# Side-chain swaps in a minibinder against a VOC domain-containing protein

The target was a VOC domain-containing protein from Actinomycetes.

Target sequence: MTIFSKTSDRPGAKMVIMSDEQFLSVTPYLRYPDGDAAVEWLIRVLGFGPARVSRDGDGHWYEGDIAVGSARIAIGGGLTRPRSGYLIIGVPDADAVYRRIRDAGVEVDEPQDKPYGPRTVSVTDPWGTTWDFWQGEADY

Starting binder sequence: GREEFRRELEQRVRDALDEEDDEDATFDVYILMPIDGKLVTRTFRFTKDIDDDALDAVADVFFPRR

This is the structural model for those sequences.
């Protein structure tokens, strides 16, 4: 099953009608060597949250997730191969995101007005995943 | 426009996968974006055999072809 199908119907009010009833969702699953460290960083630097974490009977990270606006990102811990990922996340104010990251002491380039439309700010977390925050729509 | 985004995306995907020694390595692109007032959530997985149709599918989220 491909997840590349359109999720919106263009005409009017019916654009909101279907997603609540289907229970179909796509949740990124990001694995980190240390789930607690990852959650702490995402909350402090990117302003995500709240997070939910469960552990197995030995106290090891079993499963977690973290809120990003109205969506969630699943977080796994434990030993993993390094894997980079790329997330494009819509935000109302890219400059506010930039200031938050900078004020947290994390190196981040100033926001850029991309030639394809949005104003973006991008940061790579300590474990190799790049978070690309877009203000505005793509310009066609 | 579309072509500039697509070119940047392709370069990012290639750079990430080229750093991996594992022939079975993957690189995920995830979109979490309000489009036309509705939250659009998409995941695209790339392998080292980077497919033009997959790059076009990501670009289509933002630059639908007529």
């Amino acid at each position: 099953m491909t997840i590349f199908s359109k999720t919106s119907d263009r005409p009017g009010a019916k654009m909101v009608i279907m997603s609540d009833e289907q229970f179909l969702s796509v949740t990124p699953y990001l694995r980190y060597p240390d789930g607690d460290a990852a959650v702490e960083w995402l909350i402090r630097v990117l302003g995500f949250g709240p997070a939910r974490v469960s552990r197995d009977g030995d106290g090891h990270w079993y499963e977690g997730d973290i809120a990003v606006g109205s969506a969630r990102i699943a977080i796994g811990g434990g030993l993993t191969r390094p894997r980079s990922g790329y997330l494009i996340i819509g935000v109302p104010d890219a400059d506010a995101v930039y200031r938050r990251i900078r004020d947290a002491g994390v190196e981040v380039d100033e926001p850029q007005d991309k030639p394809y439309g949005p104003r973006t700010v991008s940061v790579t977390d300590p474990w190799g995943t790049t978070w690309d925050f877009w203000q505005g729509e793509a310009d066609y | 426009g579309r072509e500039e985004f697509r070119r940047e995306l392709e370069q990012r995907v290639r750079d990430a996968l080229d750093e991996e020694d594992d022939e079975d390595a993957t690189f995920d692109v995830y979109i979490l974006m309000p489009i036309d007032g509705k939250l659009v959530t998409r995941t695209f997985r790339f392998t080292k055999d980077i497919d033009d149709d997959a790059l076009d599918a990501v670009a289509d989220v933002f630059f639908p072809r007529r």

All structures and binding outcomes described here were computed predictions, and none was measured in an experiment.

## Design 1: Y30I

What Y30I did to predicted binding was strengthen it relative to the starting binder. Y30, on the binder's first strand, had rested against target P28 and L87 while its backbone hydrogen-bonded to target Y86 and I88. Isoleucine preserved these contacts and also reached target L30. The pose shifted, bringing binder T41 against target P28. A compact, branched side chain apparently suited this nonpolar patch better than a long phenolic one. This design became the reference, the best binder so far and the basis for further swaps.

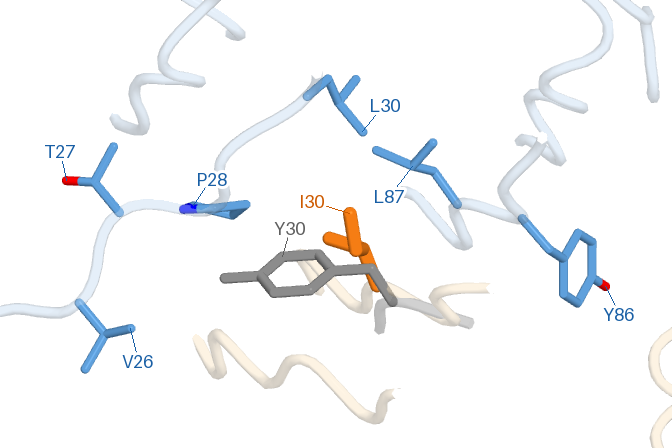
Y30I beside target V26, T27, P28, L30, Y86 and L87, with the old side chain in gray, the new one in orange and target residues in blue. These views use one predicted model apiece and draw its polar contacts as dashes; a bond that most other predictions lack is treated as absent in the text.

## Design 2: F27L and D28I

For F27L with D28I, the predicted call was far worse. In the reference's first strand, F27 lay across target S84, G85 and Y86, and D28 paired its backbone with target Y86. The variant could not be placed reliably, so there were no new contacts to compare. Losing the broad ring or the acidic side chain may have unsettled the strand pairing, but the effects could not be separated.

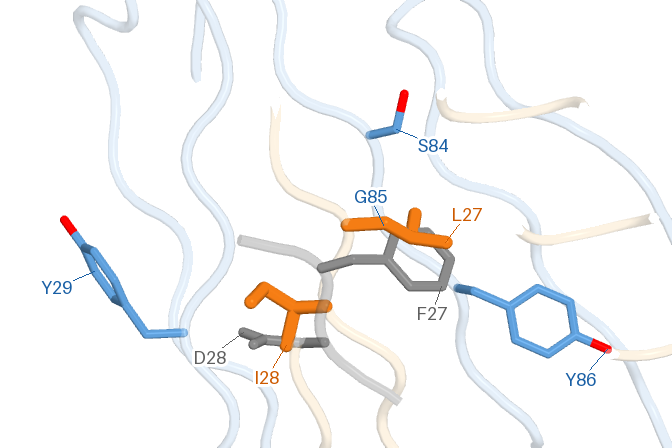
F27L and D28I beside target Y29, S84, G85 and Y86.

## Design 3: R12I and D28Y

The verdict on R12I with D28Y was strongly destabilizing for modelled binding. Both binder positions had engaged target Y86, R12 by packing from the first helix and D28 through its backbone. No dependable bound arrangement emerged after the swaps. Replacement of D28 was common to this design and the previous one, which cast suspicion on it without isolating it.

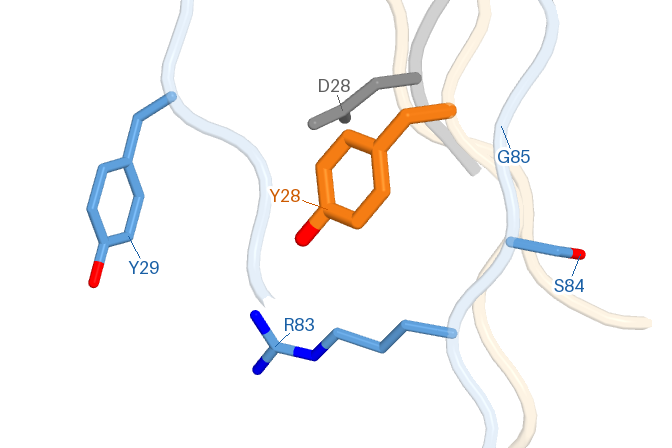
D28Y beside target Y29, R83, S84 and G85.

## Design 4: M33R

Once M33R was introduced, the binder was predicted to hold the target far more loosely. M33, on the binder's first strand, had lain against target G90 and W134, whereas the arginine variant found no convincing pose. Both side chains are long and flexible, but arginine ends in a charged group that was probably costly to remove from water at this site.

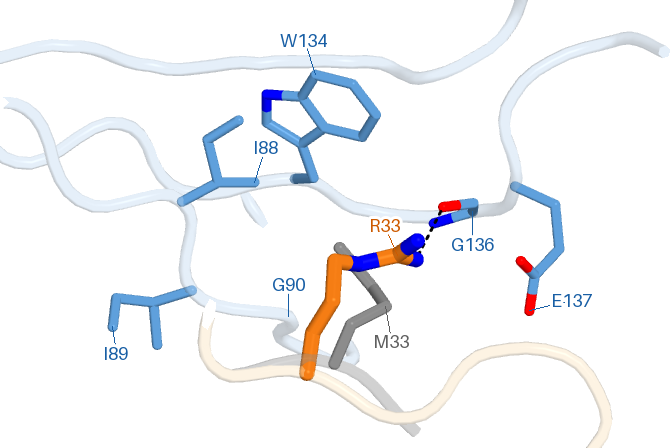
M33R beside target I88, I89, G90, W134, G136 and E137.

## Design 5: E4Q and F62D

What E4Q and F62D did to computed binding was weaken it severely. Binder E4, in the first helix, had touched target P115, and binder F62, in the second, had covered target I88 and W134. The variant's placement was too uncertain to interpret. A carboxylate facing those hydrophobic residues seemed a likelier cause than the conservative glutamine, although neither swap was made alone.

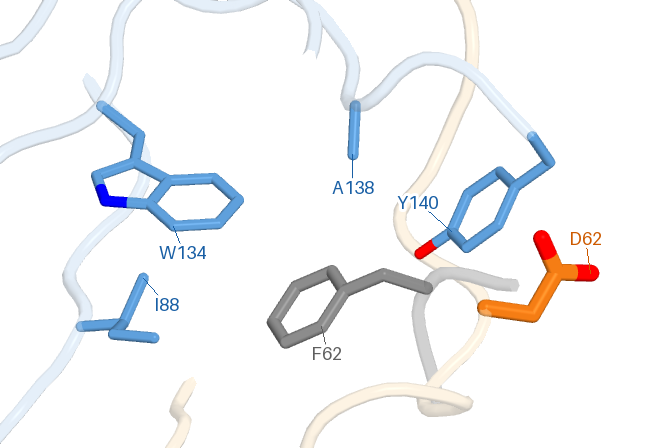
F62D beside target I88, W134, A138 and Y140.

## Design 6: T26V and F62L

The prediction for T26V with F62L came out better. T26, on the binder's first strand, had only grazed target R83 and S84, while valine settled against R83. Leucine at binder position 62 retained the contacts with target I88 and W134, so an aromatic ring was not required there. Binder D22 also gained a salt bridge to target R81.

Valine's preference for strands and leucine's smaller nonpolar shape could each have helped. The swaps were carried forward together in the new reference.

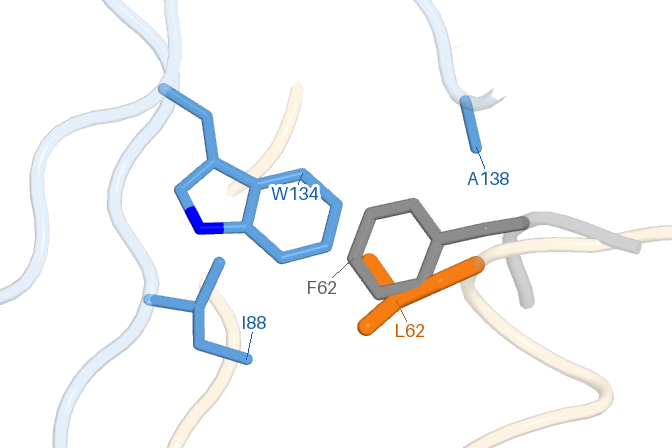
F62L beside target I88, W134 and A138.

## Design 7: E4L and R12I

The pair E4L and R12I was judged neutral for predicted binding. On the binder's first helix, leucine met target P115 as glutamate had, and isoleucine met target Y86 as arginine had. These contacts seemed to depend on packing more than charge. The tolerance of R12I here also pointed toward D28Y as the trouble in design 3, though the reference had since changed. Neither swap was kept.

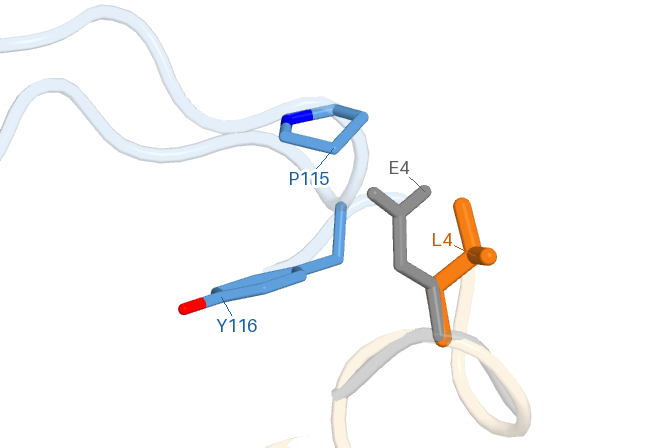
E4L beside target P115 and Y116, with the old binder laid onto the new pose.

## Design 8: I31K

With I31K in place, the binder was expected to bind far more weakly. Binder I31 made only marginal contact with target I88 in the reference, yet the lysine variant had no reliable pose. That small contact hardly explained the loss. Because the position lay between binder residues that paired with the target's backbone, a charge there may have disturbed the pairing or the binder's own core.

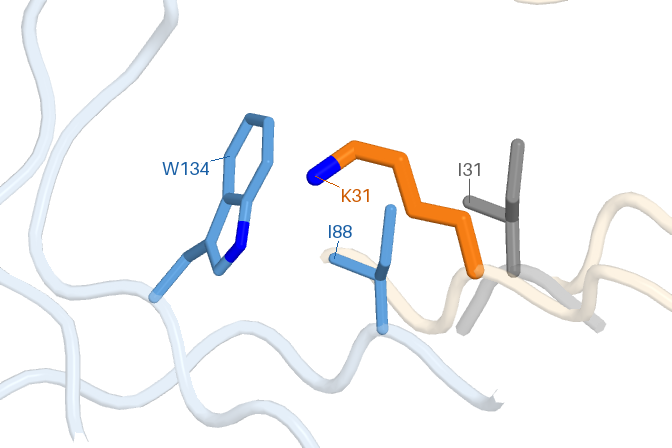
I31K beside target I88 and W134.

## Design 9: R45E

The effect of R45E on modelled binding was to strengthen it. R45, on the binder's second strand, had held a positive charge close to target R83. Glutamate replaced that likely repulsion with a salt bridge, and its backbone hydrogen-bonded to target A13 and K14.

Elsewhere, binder E20 and D22 came to rest on target P82, and binder V26 formed a backbone hydrogen bond with the same proline. Binder D22 gave up its salt bridge to target R81. Matching the charge apparently helped both strands seat more closely, and this design became the reference.

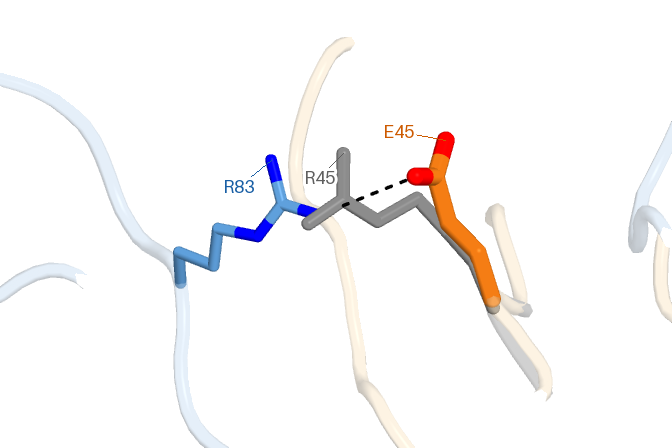
R45E beside target R83, with the old binder laid onto the new pose.

## Design 10: D53N

For D53N, the computed call was no real difference. Neither aspartate nor asparagine at this position in the binder's second helix kept up a contact with the target. Removing the charge thus had little to act on at the interface, and the reference stood.

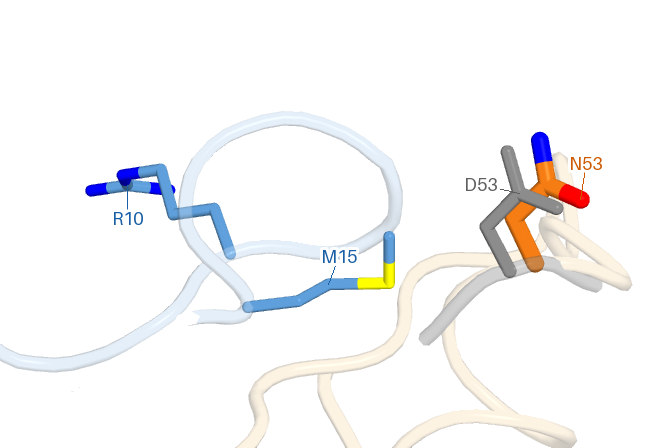
D53N with target R10 and M15.

## Design 11: R66M

The verdict on R66M was neutral for predicted binding. The binder's last residue had leaned on target Y140, and methionine only brushed that ring. This terminal contact seemed to contribute little, and the swap was not retained.

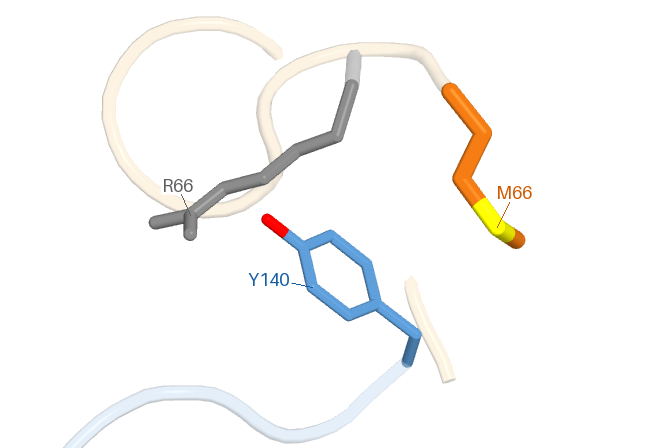
R66M beside target Y140, with the old binder laid onto the new pose.

## Design 12: D51N

Once D51N was made, the binder was predicted to bind much as before. D51, in a binder loop, had touched target G12, while asparagine had no lasting partner. Glycine offers little surface for packing, which may explain why the contact was dispensable. The reference was unchanged.

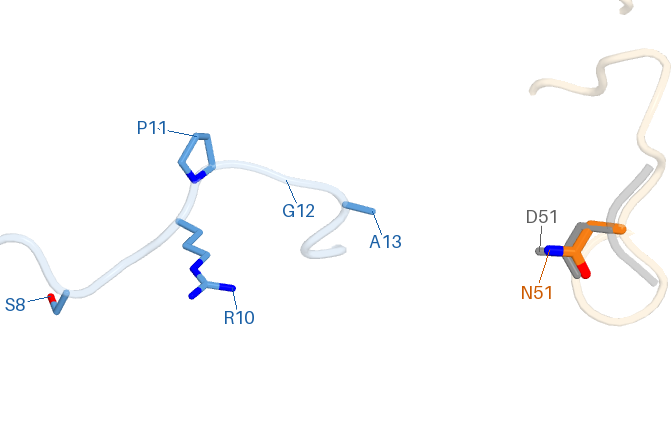
D51N with target S8, R10, P11, G12 and A13.

## Design 13: L32Y

What L32Y did to predicted binding was weaken it greatly. L32, on the binder's first strand, had nestled among target P28, I73 and I89. Tyrosine kept the backbone hydrogen bonds to target I88 and G90 but lay against target A71 instead, suggesting that the ring did not fit the leucine's pocket.

Binder I30 also lost its contact with target L30, as did binder M33 with target G90. New contacts from binder R2 to target Y140, and from binder M33 and D36 to target E137, did not compensate.

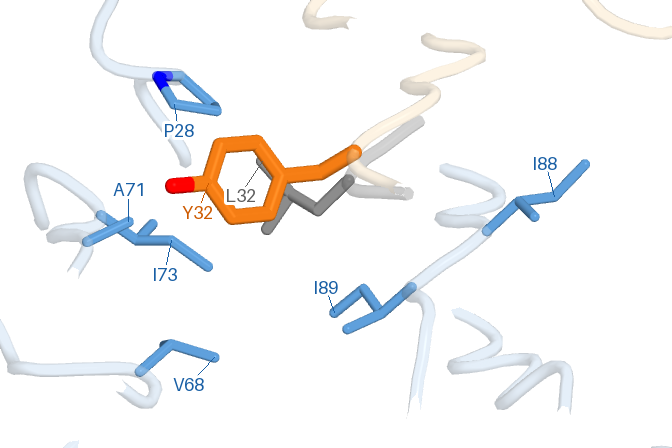
L32Y beside target P28, V68, A71, I73, I88 and I89.

## Design 14: I30Y

The prediction for I30Y, which restored the starting residue, came out far worse. Like isoleucine, tyrosine touched target P28, L30 and L87 and maintained the strand pairing. It even added a hydrogen bond to the backbone of target Y29, and binder M33 gained contact with target I88.

However, binder L32 lost its packing against target I89. The larger ring may have eased that neighbor out of its pocket, though the contacts alone did not account for so large a loss. The direction agreed with design 1.

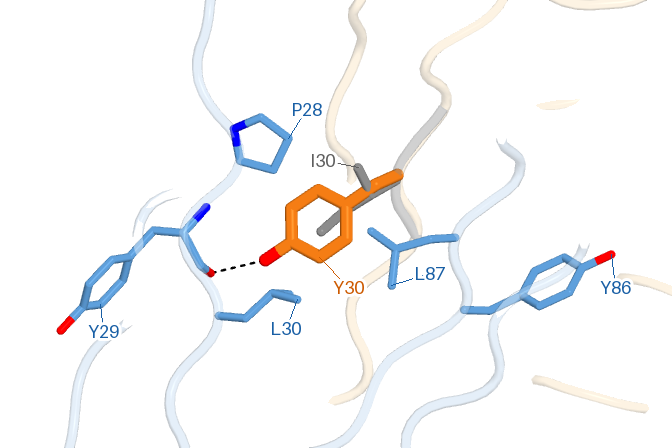
I30Y beside target P28, Y29, L30, Y86 and L87.

## Design 15: R66D

R66D was judged neutral for computed binding. Aspartate at the binder's terminus let go of target Y140, and binder D36 no longer sat near the like charge of target E137. These changes may have offset each other, but together with R66M the result suggested that position 66 simply mattered little. The reference kept its arginine.

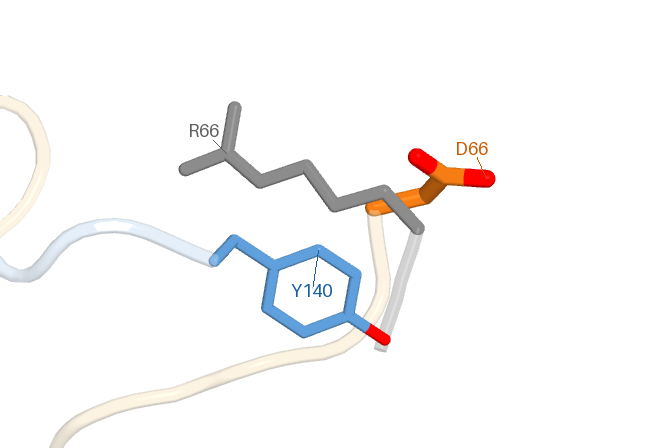
R66D with target Y140.

## Design 16: D49V

Carrying D49V, the binder was expected to hold the target about as tightly as before. The binder's loop aspartate had rested on target P11, whereas valine made no persistent contact. Added hydrophobicity apparently found no use at this peripheral site, and the swap was set aside.

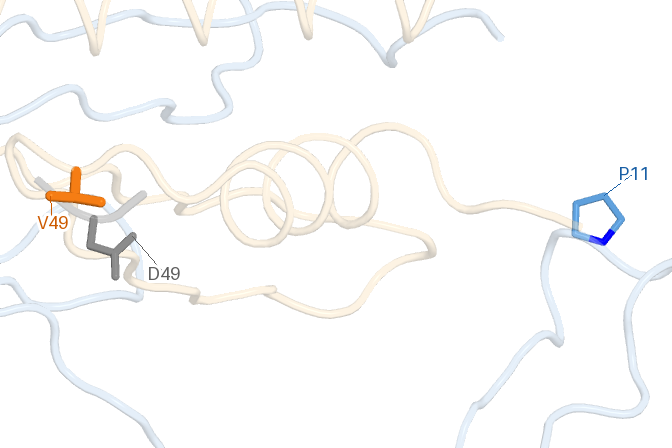
D49V with target P11.

## Design 17: D22E

What D22E did to modelled binding was leave it essentially as it was. This binder loop residue lay against target P82 both before and after. The extra methylene preserved the charge and reached no new partner, so the reference stood.

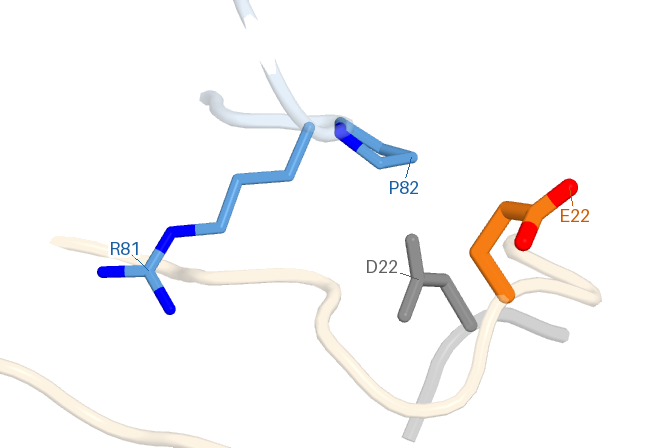
D22E beside target R81 and P82.

## Design 18: L32A

For L32A, the predicted call was worse. Alanine retained the backbone hydrogen bonds to target I88 and G90 but no longer reached target P28, I73 or I89. Binder M33 moved from target G90 to E137, binder D36 formed a backbone hydrogen bond to target E137, and binder I31 gained contact with target I88. The vacated pocket probably outweighed those gains, although the loss was smaller than with tyrosine.

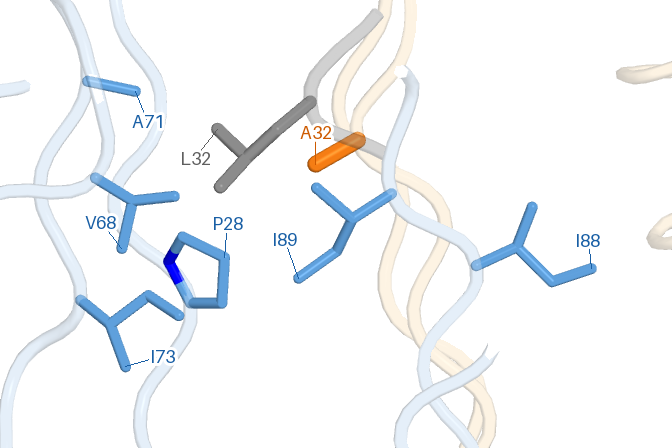
L32A beside target P28, V68, A71, I73, I88 and I89.

## The final binder

The best binder was design 9, which carried T26V, Y30I, R45E and F62L. Its predicted binding was far better than that of the starting binder, and its interface was modelled with confidence.

Final binder sequence: GREEFRRELEQRVRDALDEEDDEDAVFDVIILMPIDGKLVTRTFEFTKDIDDDALDAVADVLFPRR

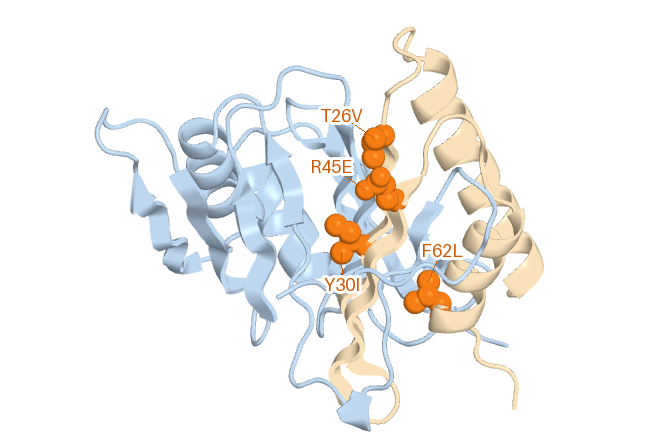
The whole final complex, with the target in pale blue, the binder in pale orange and the side chains that differ from the start as orange spheres.

## What this target wants from a binder

The predictions favored backbone pairing supported by well-fitted nonpolar side chains. The binder's first strand paired along the target stretch from P82 to G90, and its second with target A13, K14 and V16. At binder position 30, isoleucine was preferred to tyrosine against target P28, L30 and L87. At position 32, leucine suited the pocket of target P28, I73 and I89 better than either the larger or the smaller replacement.

Around target W134, the favored binder presented hydrophobic F5, M33 and L62. Near target R83, it offered acidic E45 and D28 for salt bridges and V26 for packing, with binder F27 covering target S84 to Y86. The benefit of V26 and L62 was seen only jointly.

The predictions argued against a positive charge at binder positions 31, 33 or 45. Less certainly, because the swaps came in pairs, they also disfavored aspartate at 62 and replacement of F27 or D28. The swaps tried at binder positions 22, 49, 51, 53 and 66 made little difference to predicted binding.